Q: The target is a bacterial DUF2591 domain-containing protein.

Target sequence: MFERSGVNWNGYISGSCPVLGCGIVDNYPWYFRARGDSWSMEIAEDQSIDCECLPLVGPYPGWLIEDSWGKWPEAGYMEAAVAWELIERVFEQFRNNELPYIVGDQTD

Starting minibinder sequence: MSKVEAFLEFLREEFGPKGPGSNLRRTVDDYLDDLDDASYEEVLEVYRAAERRLEANRNNKVARAYLEEILRLLGKQLERLAQ

In silico complex, binder last:
């Protein structure tokens, strides 16, 4: 388990195959997943959700970014330092309003 | 218990008639990872089980979100295994 914190954010990542992380950024919960040949980062609009229980952004509103990374199954063995670099880059994008926003499923 | 059997049991328990009782994000990701080295036939078996669970849970937004993600990721893995 690898913990980090910074200005108004904190979290941890753990594991190898997959690399998983969660925490808080500007009071919004985030969840990171790297597995197979891709990684993803979700930030929930609902600030009350525990980051380890974060519902999937898509049916629920929030911000989501996904990207390919390496060949299968290299993303699941991503080094912690590399994962943190991606996560912190996403925080910058989030703060700059550069992340795609998902309005969520309107037809409950 | 094999990793396939464990995943199948997880699907039956958490996505049964009443749907999931809690958010399972980390747990789902761990089960998917356990299949990284599975054969085409093993991945397909879990894929078909997830399809059955999705039909049984089509009216539960949370269950549907988890199951659709499982099907998407296993589908990509099946495509890779098939060439």
């Amino acid at each position: 388990m690898f913990e980090r914190s910074g200005v108004n954010w904190n979290g941890y990542i753990s594991g190898s195959c997959p690399v998983l992380g969660c925490g808080i950024v500007d009071n919004y919960p985030w969840y990171f997943r790297a597995r197979g040949d891709s990684w993803s980062m979700e930030i929930a609009e609902d600030q009350s959700i525990d980051c380890e229980c974060l519902p999937l952004v898509g049916p629920y509103p929030g911000w989501l970014i996904e990207d390919s990374w390496g060949k299968w199954p290299e993303a699941g063995y991503m080094e912690a330092a590399v994962a943190w670099e991606l996560i912190e880059r996403v925080f910058e994008q989030f703060r700059n309003n550069e992340l795609p926003y998902i309005v969520g499923d309107q037809t409950d | 218990m094999s990793k396939v059997e464990a995943f199948l049991e997880f699907l039956r328990e958490e996505f049964g008639p009443k749907g999931p009782g809690s958010n399972l994000r980390r747990t789902v990701d761990d089960y998917l990872d356990d299949l990284d080295d599975a054969s085409y036939e093993e991945v397909l078996e879990v894929y078909r089980a997830a399809e059955r669970r999705l039909e049984a849970n089509r009216n539960n937004k949370v269950a549907r979100a988890y199951l659709e993600e499982i099907l998407r990721l296993l589908g990509k893995q099946l495509e890779r295994l098939a060439q």

A: Every structure and binding outcome here is a prediction, with no experimental measurement behind it.

Q: Say whether phenylalanine in place of the binder's Leu32 raises predicted binding.

A: It doesn't; it lowers it sharply. Leu32, in the second helix, rests against target Arg35 and forms a backbone hydrogen bond with it. With phenylalanine, no reliable binding arrangement emerges, perhaps because the ring is too bulky. The starting sequence remains the working design.

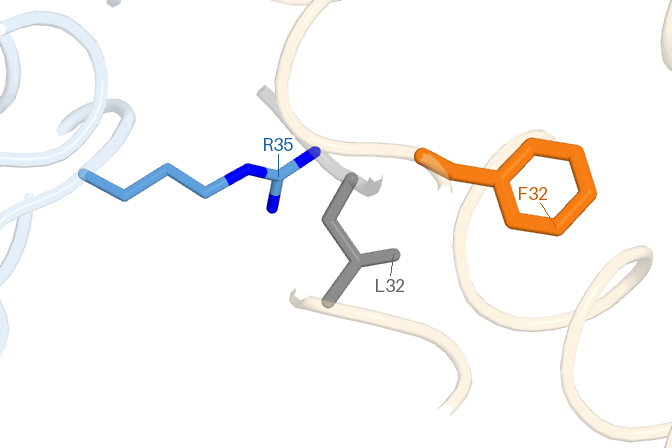
Phenylalanine (orange) in place of binder Leu32 (gray), with target Arg35 in blue. Dashes in these pictures mark polar contacts in a single prediction; the text goes by what most predictions agree on, which may be fewer bonds.

Q: Is predicted binding preserved, improved, or reduced with glutamate in place of binder Ala65?

A: Greatly reduced, so alanine stays. Ala65, in the fourth helix, sits against target Leu56 and Pro59, and the variant cannot be placed on the target with confidence. That nonpolar patch probably accommodates a methyl group better than a longer, charged side chain.

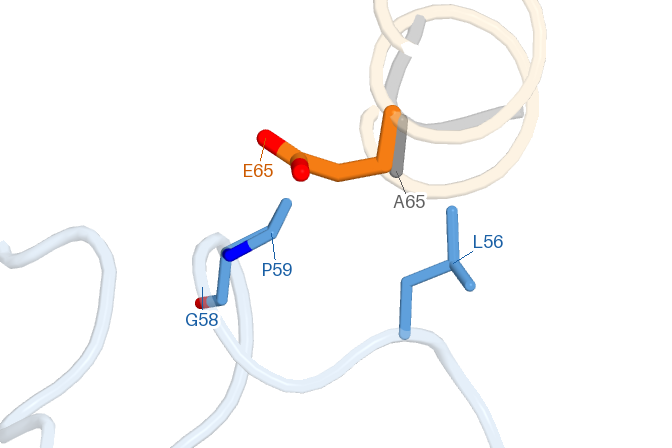
Glutamate in place of binder Ala65, overlaid on the earlier design's pose, with target Leu56, Gly58 and Pro59.

Q: Is a design with methionine in place of Asp30 and arginine in place of Glu68 expected to bind worse?

A: No, much better, and it becomes the working design. In the second helix, Asp30 only grazes target Pro18 and Leu20, whereas Met30 settles against Pro18. In the fourth, Glu68 has no lasting contact, whereas Arg68 forms a salt bridge with target Asp105. Binder Asp36 also gains contact with target Pro73. Both replacements seem to suit their surroundings, but their contributions cannot be separated.

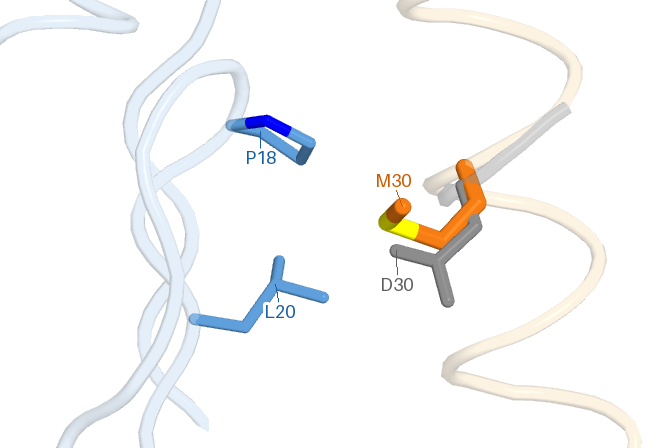
Methionine in place of binder Asp30, with target Pro18 and Leu20.

Q: Does valine in place of binder Leu32 raise predicted binding?

A: It doesn't; it lowers it greatly, and leucine stays. The backbone hydrogen bond to target Arg35 gives way to a glancing contact, and binder Asp36 loses target Pro73, although binder Arg25 gains a hydrogen bond to the backbone of target Leu54. Valine is shorter and less suited to helices. Since the larger phenylalanine also fares badly, leucine's particular shape may matter.

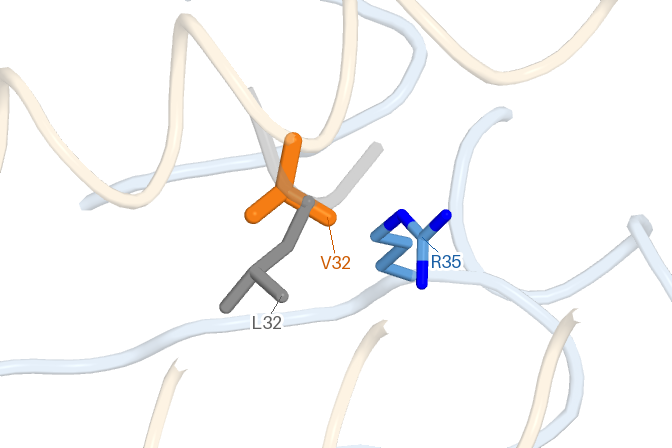
Valine in place of binder Leu32, with target Arg35.

Q: Is modelled binding preserved, improved, or reduced with leucine in place of binder Asp36?

A: Reduced, so aspartate is kept. From the second helix, Asp36 forms a salt bridge with target Arg35, makes a backbone hydrogen bond with target Trp72, and lies against that tryptophan and neighboring Pro73. Leucine retains only the packing against Trp72, and binder Leu32 and Gln77 lose their hydrogen bonds to Arg35. Removing the charge appears to loosen this polar network.

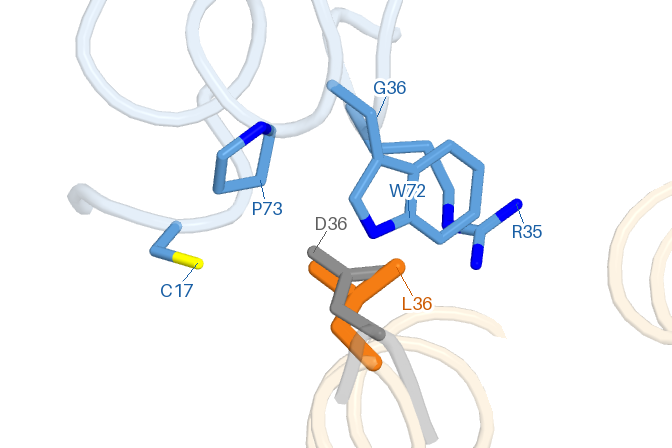
Leucine in place of binder Asp36, with target Arg35, Trp72 and Pro73.

Q: With isoleucine in place of Arg25 and proline in place of Asp36, is the design predicted to bind worse?

A: Yes, far worse, and neither is kept. No convincing complex emerges. Arg25, in the second helix, normally lies against target Tyr31 and Leu56 and pairs with target Glu42. Isoleucine cannot make that salt bridge, while proline removes the one to target Arg35 and may distort the helix. Either replacement could be responsible.

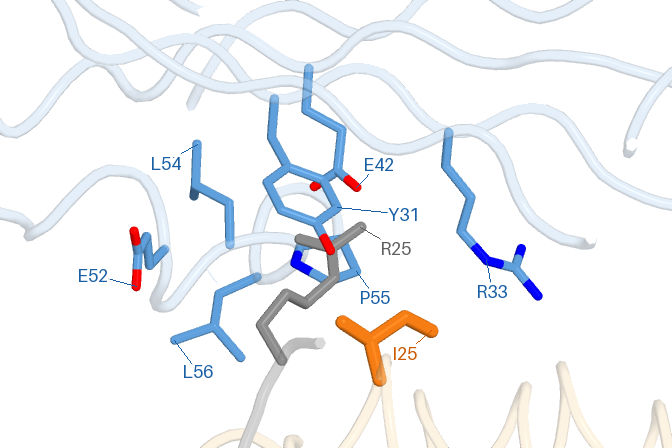
Isoleucine in place of binder Arg25, with target Tyr31, Glu42 and Leu56.

Q: Say whether alanine in place of binder Asp33 raises computed binding.

A: It does, and Ala33 joins the working design. Both residues reach from the second helix to target Cys17, Pro18 and Arg35, while binder Arg25 gains a hydrogen bond to the backbone of target Leu54. With the local partners unchanged, a plausible explanation is that alanine favors the helix and avoids holding a charge against a partly nonpolar surface.

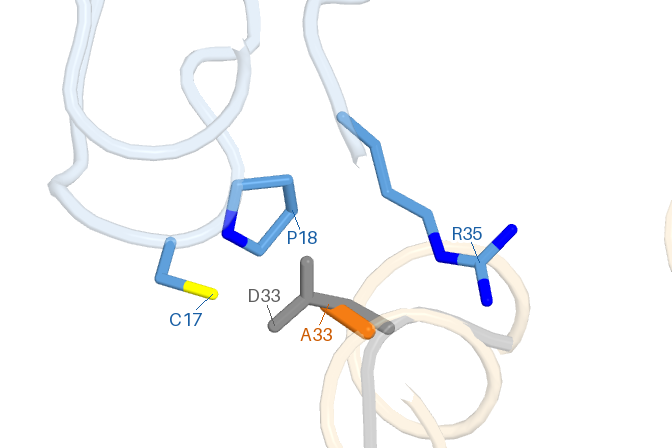
Alanine in place of binder Asp33, with target Cys17, Pro18 and Arg35.

Q: Is predicted binding preserved, improved, or reduced when the binder has proline in place of Leu35 and threonine in place of Tyr66?

A: Heavily reduced, and both are dropped. The variant has no dependable placement on the target. Tyr66, in the fourth helix, touches target Cys53, Leu54 and Pro55 and hydrogen-bonds to the Cys53 backbone; threonine probably lacks that reach. Leu35 has no stable target contact, but proline could disrupt the second helix, so the cause remains open.

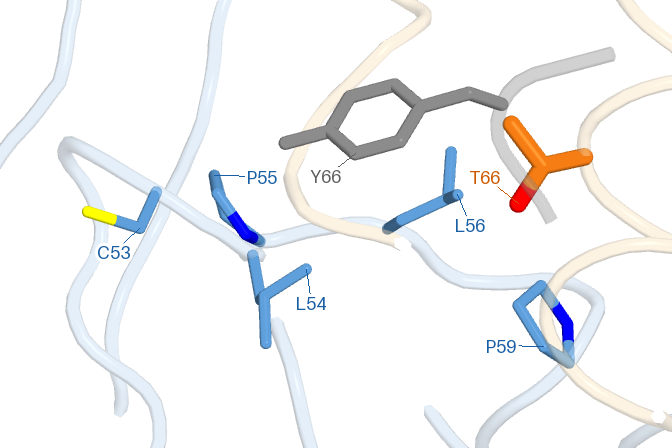
Threonine in place of binder Tyr66, with target Cys53, Leu54 and Pro55.

Q: Is the design with phenylalanine in place of Leu73 expected to bind worse?

A: Yes, worse, so leucine remains. Leu73, in the fourth helix, only brushes target Arg33, while phenylalanine reaches target Arg35, Gly36 and Trp72. Among other shifts, binder Asp29 gains a salt bridge to Arg35, but binder Arg25 and Arg26 lose hydrogen bonds to target Leu54 and Ser14, respectively. The ring may gain its contacts at the cost of the second helix's fit.

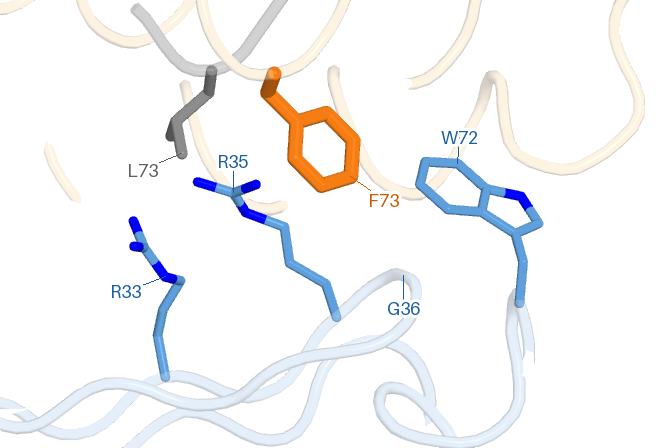
Phenylalanine in place of binder Leu73, with target Arg33, Arg35, Gly36 and Trp72.

Q: Does alanine in place of binder Arg80 raise predicted binding?

A: It doesn't; it lowers it, and arginine stays. Arg80, in the fourth helix, lies against target Trp72, which alanine scarcely reaches. Binder Asp36 also loses its packing against Trp72, and binder Arg25 its hydrogen bond to target Leu54. A long, positively charged side chain likely suits the aromatic ring.

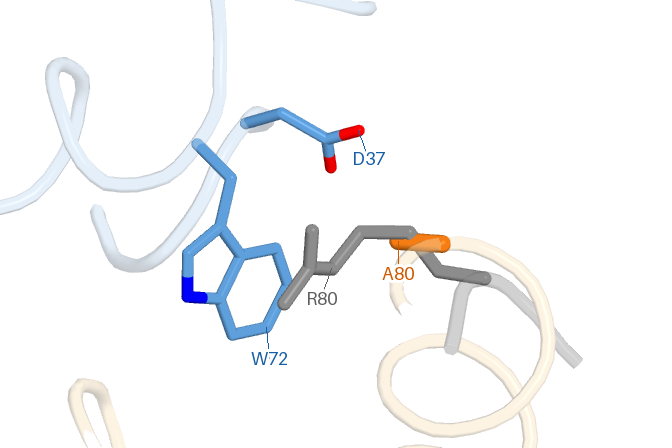
Alanine in place of binder Arg80, with target Asp37 and Trp72.

Q: Is computed binding preserved, improved, or reduced with arginine in place of binder Glu69?

A: Sharply reduced, so glutamate is retained. Glu69, in the fourth helix, forms a salt bridge with target Arg33 despite lying near target Glu42. Arginine pairs with Glu42 instead, and its packing moves from target Pro55 to Leu56. It also puts positive charge beside Arg33, already close to binder Arg25 and Arg72, and that repulsion probably outweighs the new bridge.

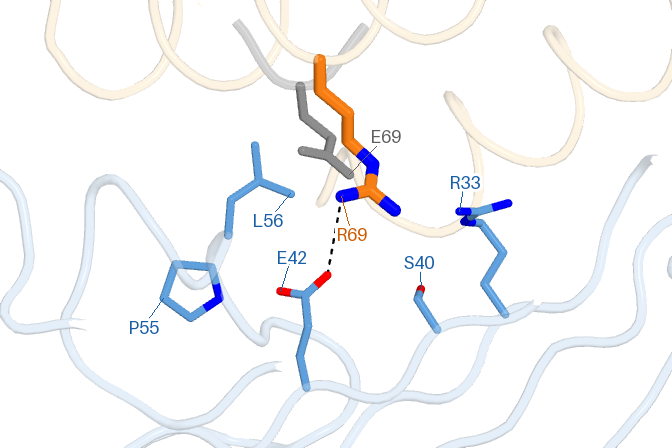
Arginine in place of binder Glu69, with target Arg33, Glu42, Pro55 and Leu56.

Q: Is the design with isoleucine in place of Leu24 predicted to bind worse?

A: No, better, and this is now the working design. Leu24, in the second helix, skims target Glu52 and Cys53. Isoleucine makes no consistent target contact, and binder Arg25 loses its packing and hydrogen bond with target Leu54. The contacts do not explain the gain.

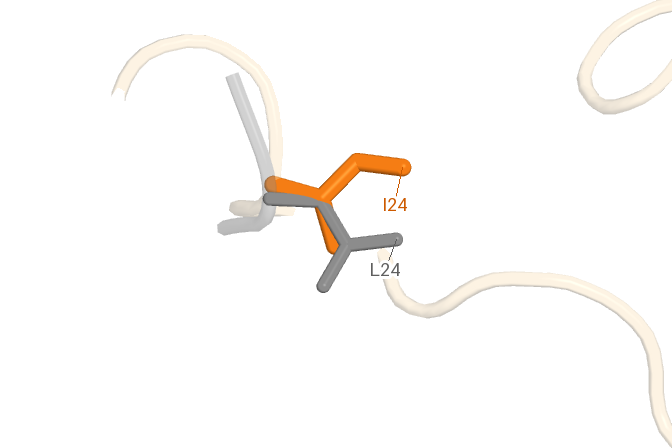
Isoleucine in place of binder Leu24, with no target residue near enough to show.

Q: Say whether valine in place of binder Ala33 raises modelled binding.

A: It doesn't; it lowers it, so alanine stays. Valine meets the same target residues, Cys17, Pro18 and Arg35, so the contacts alone give no reason. Alanine's advantage over both valine and aspartate suggests that this position prefers a small, helix-friendly residue.

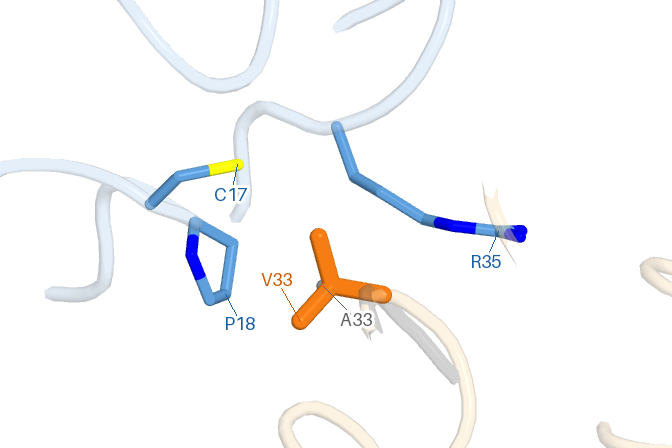
Valine in place of binder Ala33, with target Cys17, Pro18 and Arg35.

Q: Is predicted binding preserved, improved, or reduced when the binder has isoleucine in place of Asp29 and glutamine in place of Glu69?

A: Greatly reduced, and neither carries forward. No trustworthy complex is found. Asp29, in the second helix, and Glu69 both form salt bridges with target Arg33. Asp29 also hydrogen-bonds to target Tyr31 and touches target Leu20. Removing both acids probably leaves Arg33 without a countercharge, though the cost of each is unknown.

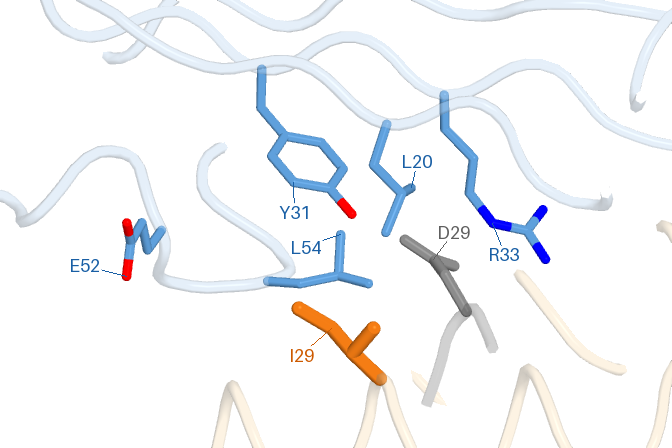
Isoleucine in place of binder Asp29, with target Leu20, Tyr31 and Arg33.

Q: Is a design with methionine in place of Leu32 and tyrosine in place of Gln77 expected to bind worse?

A: Yes, much worse, so the working design is unchanged. The variant's position on the target is uncertain. Leu32 and the fourth helix's Gln77 normally both hydrogen-bond to target Arg35, and Gln77 rests against target Trp72. Flexible methionine or bulky tyrosine could disturb that corner, but neither is tested alone.

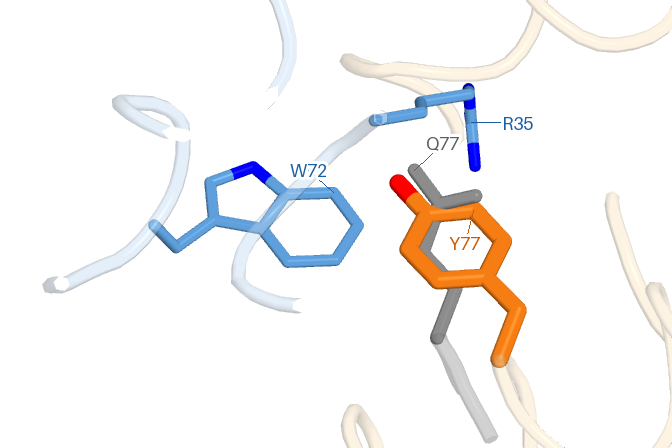
Tyrosine in place of binder Gln77, with target Arg35 and Trp72.

Q: Do tryptophan in place of Asp29 and leucine in place of Arg64 raise the design's predicted binding?

A: They don't; they lower it greatly, and both are discarded. The binder finds no well-defined fit. Tryptophan puts a large ring where Asp29 pairs with target Arg33, and leucine removes the fourth helix's salt bridge from Arg64 to target Asp108. Lost charge pairing, crowding or both may be at work.

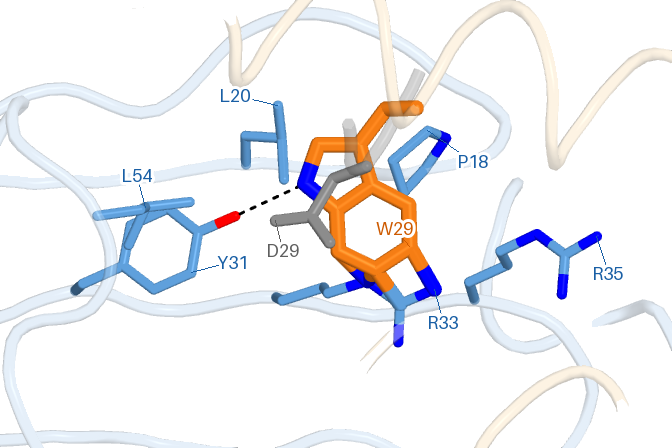
Tryptophan in place of binder Asp29, with target Leu20, Tyr31 and Arg33.

Q: Which design comes out best overall?

A: The one with isoleucine in place of Leu24, methionine in place of Asp30, alanine in place of Asp33 and arginine in place of Glu68. It is predicted to bind far better than the start, with a confidently modelled interface.

Final sequence: MSKVEAFLEFLREEFGPKGPGSNIRRTVDMYLADLDDASYEEVLEVYRAAERRLEANRNNKVARAYLREILRLLGKQLERLAQ

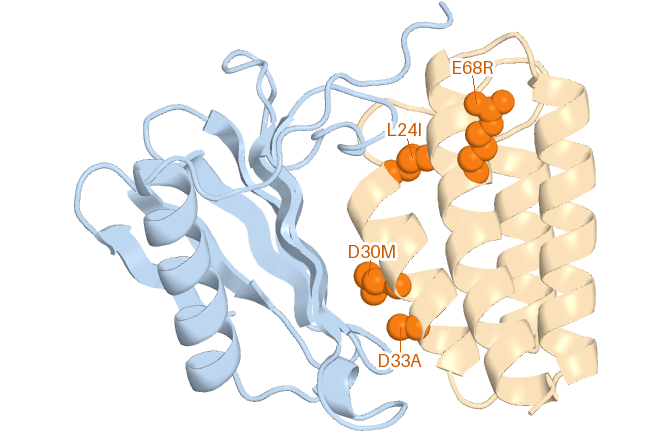
The whole final complex, with the target pale blue, the binder pale orange and the side chains that differ from the start as orange spheres.

Q: What does this target want from a binder?

A: The predictions favor two contacting helices with well-matched charges. Acids at binder positions 29 and 69 meet target Arg33, and binder Asp36 meets target Arg35. Binder arginines at 25, 26, 64, 68 and 72 pair with target Glu42, Glu52, Asp108, Asp105 and Glu66, respectively, though none of these arginines is tested alone.

They also favor a close fit: on the binder, alanine at 33 and 65, leucine at 32 and 73, and arginine at 80 against target Trp72. Support for binder Met30, Tyr66 and Gln77 comes only from paired replacements, while Ile24 helps without a lasting target contact.

The predictions argue against removing or reversing the acids facing the target's arginines, putting glutamate against the target's Leu56 and Pro59 patch, reshaping binder Leu32, and probably placing proline in the second helix. Extra bulk also deserves caution, since a larger side chain can add contacts and still weaken predicted binding.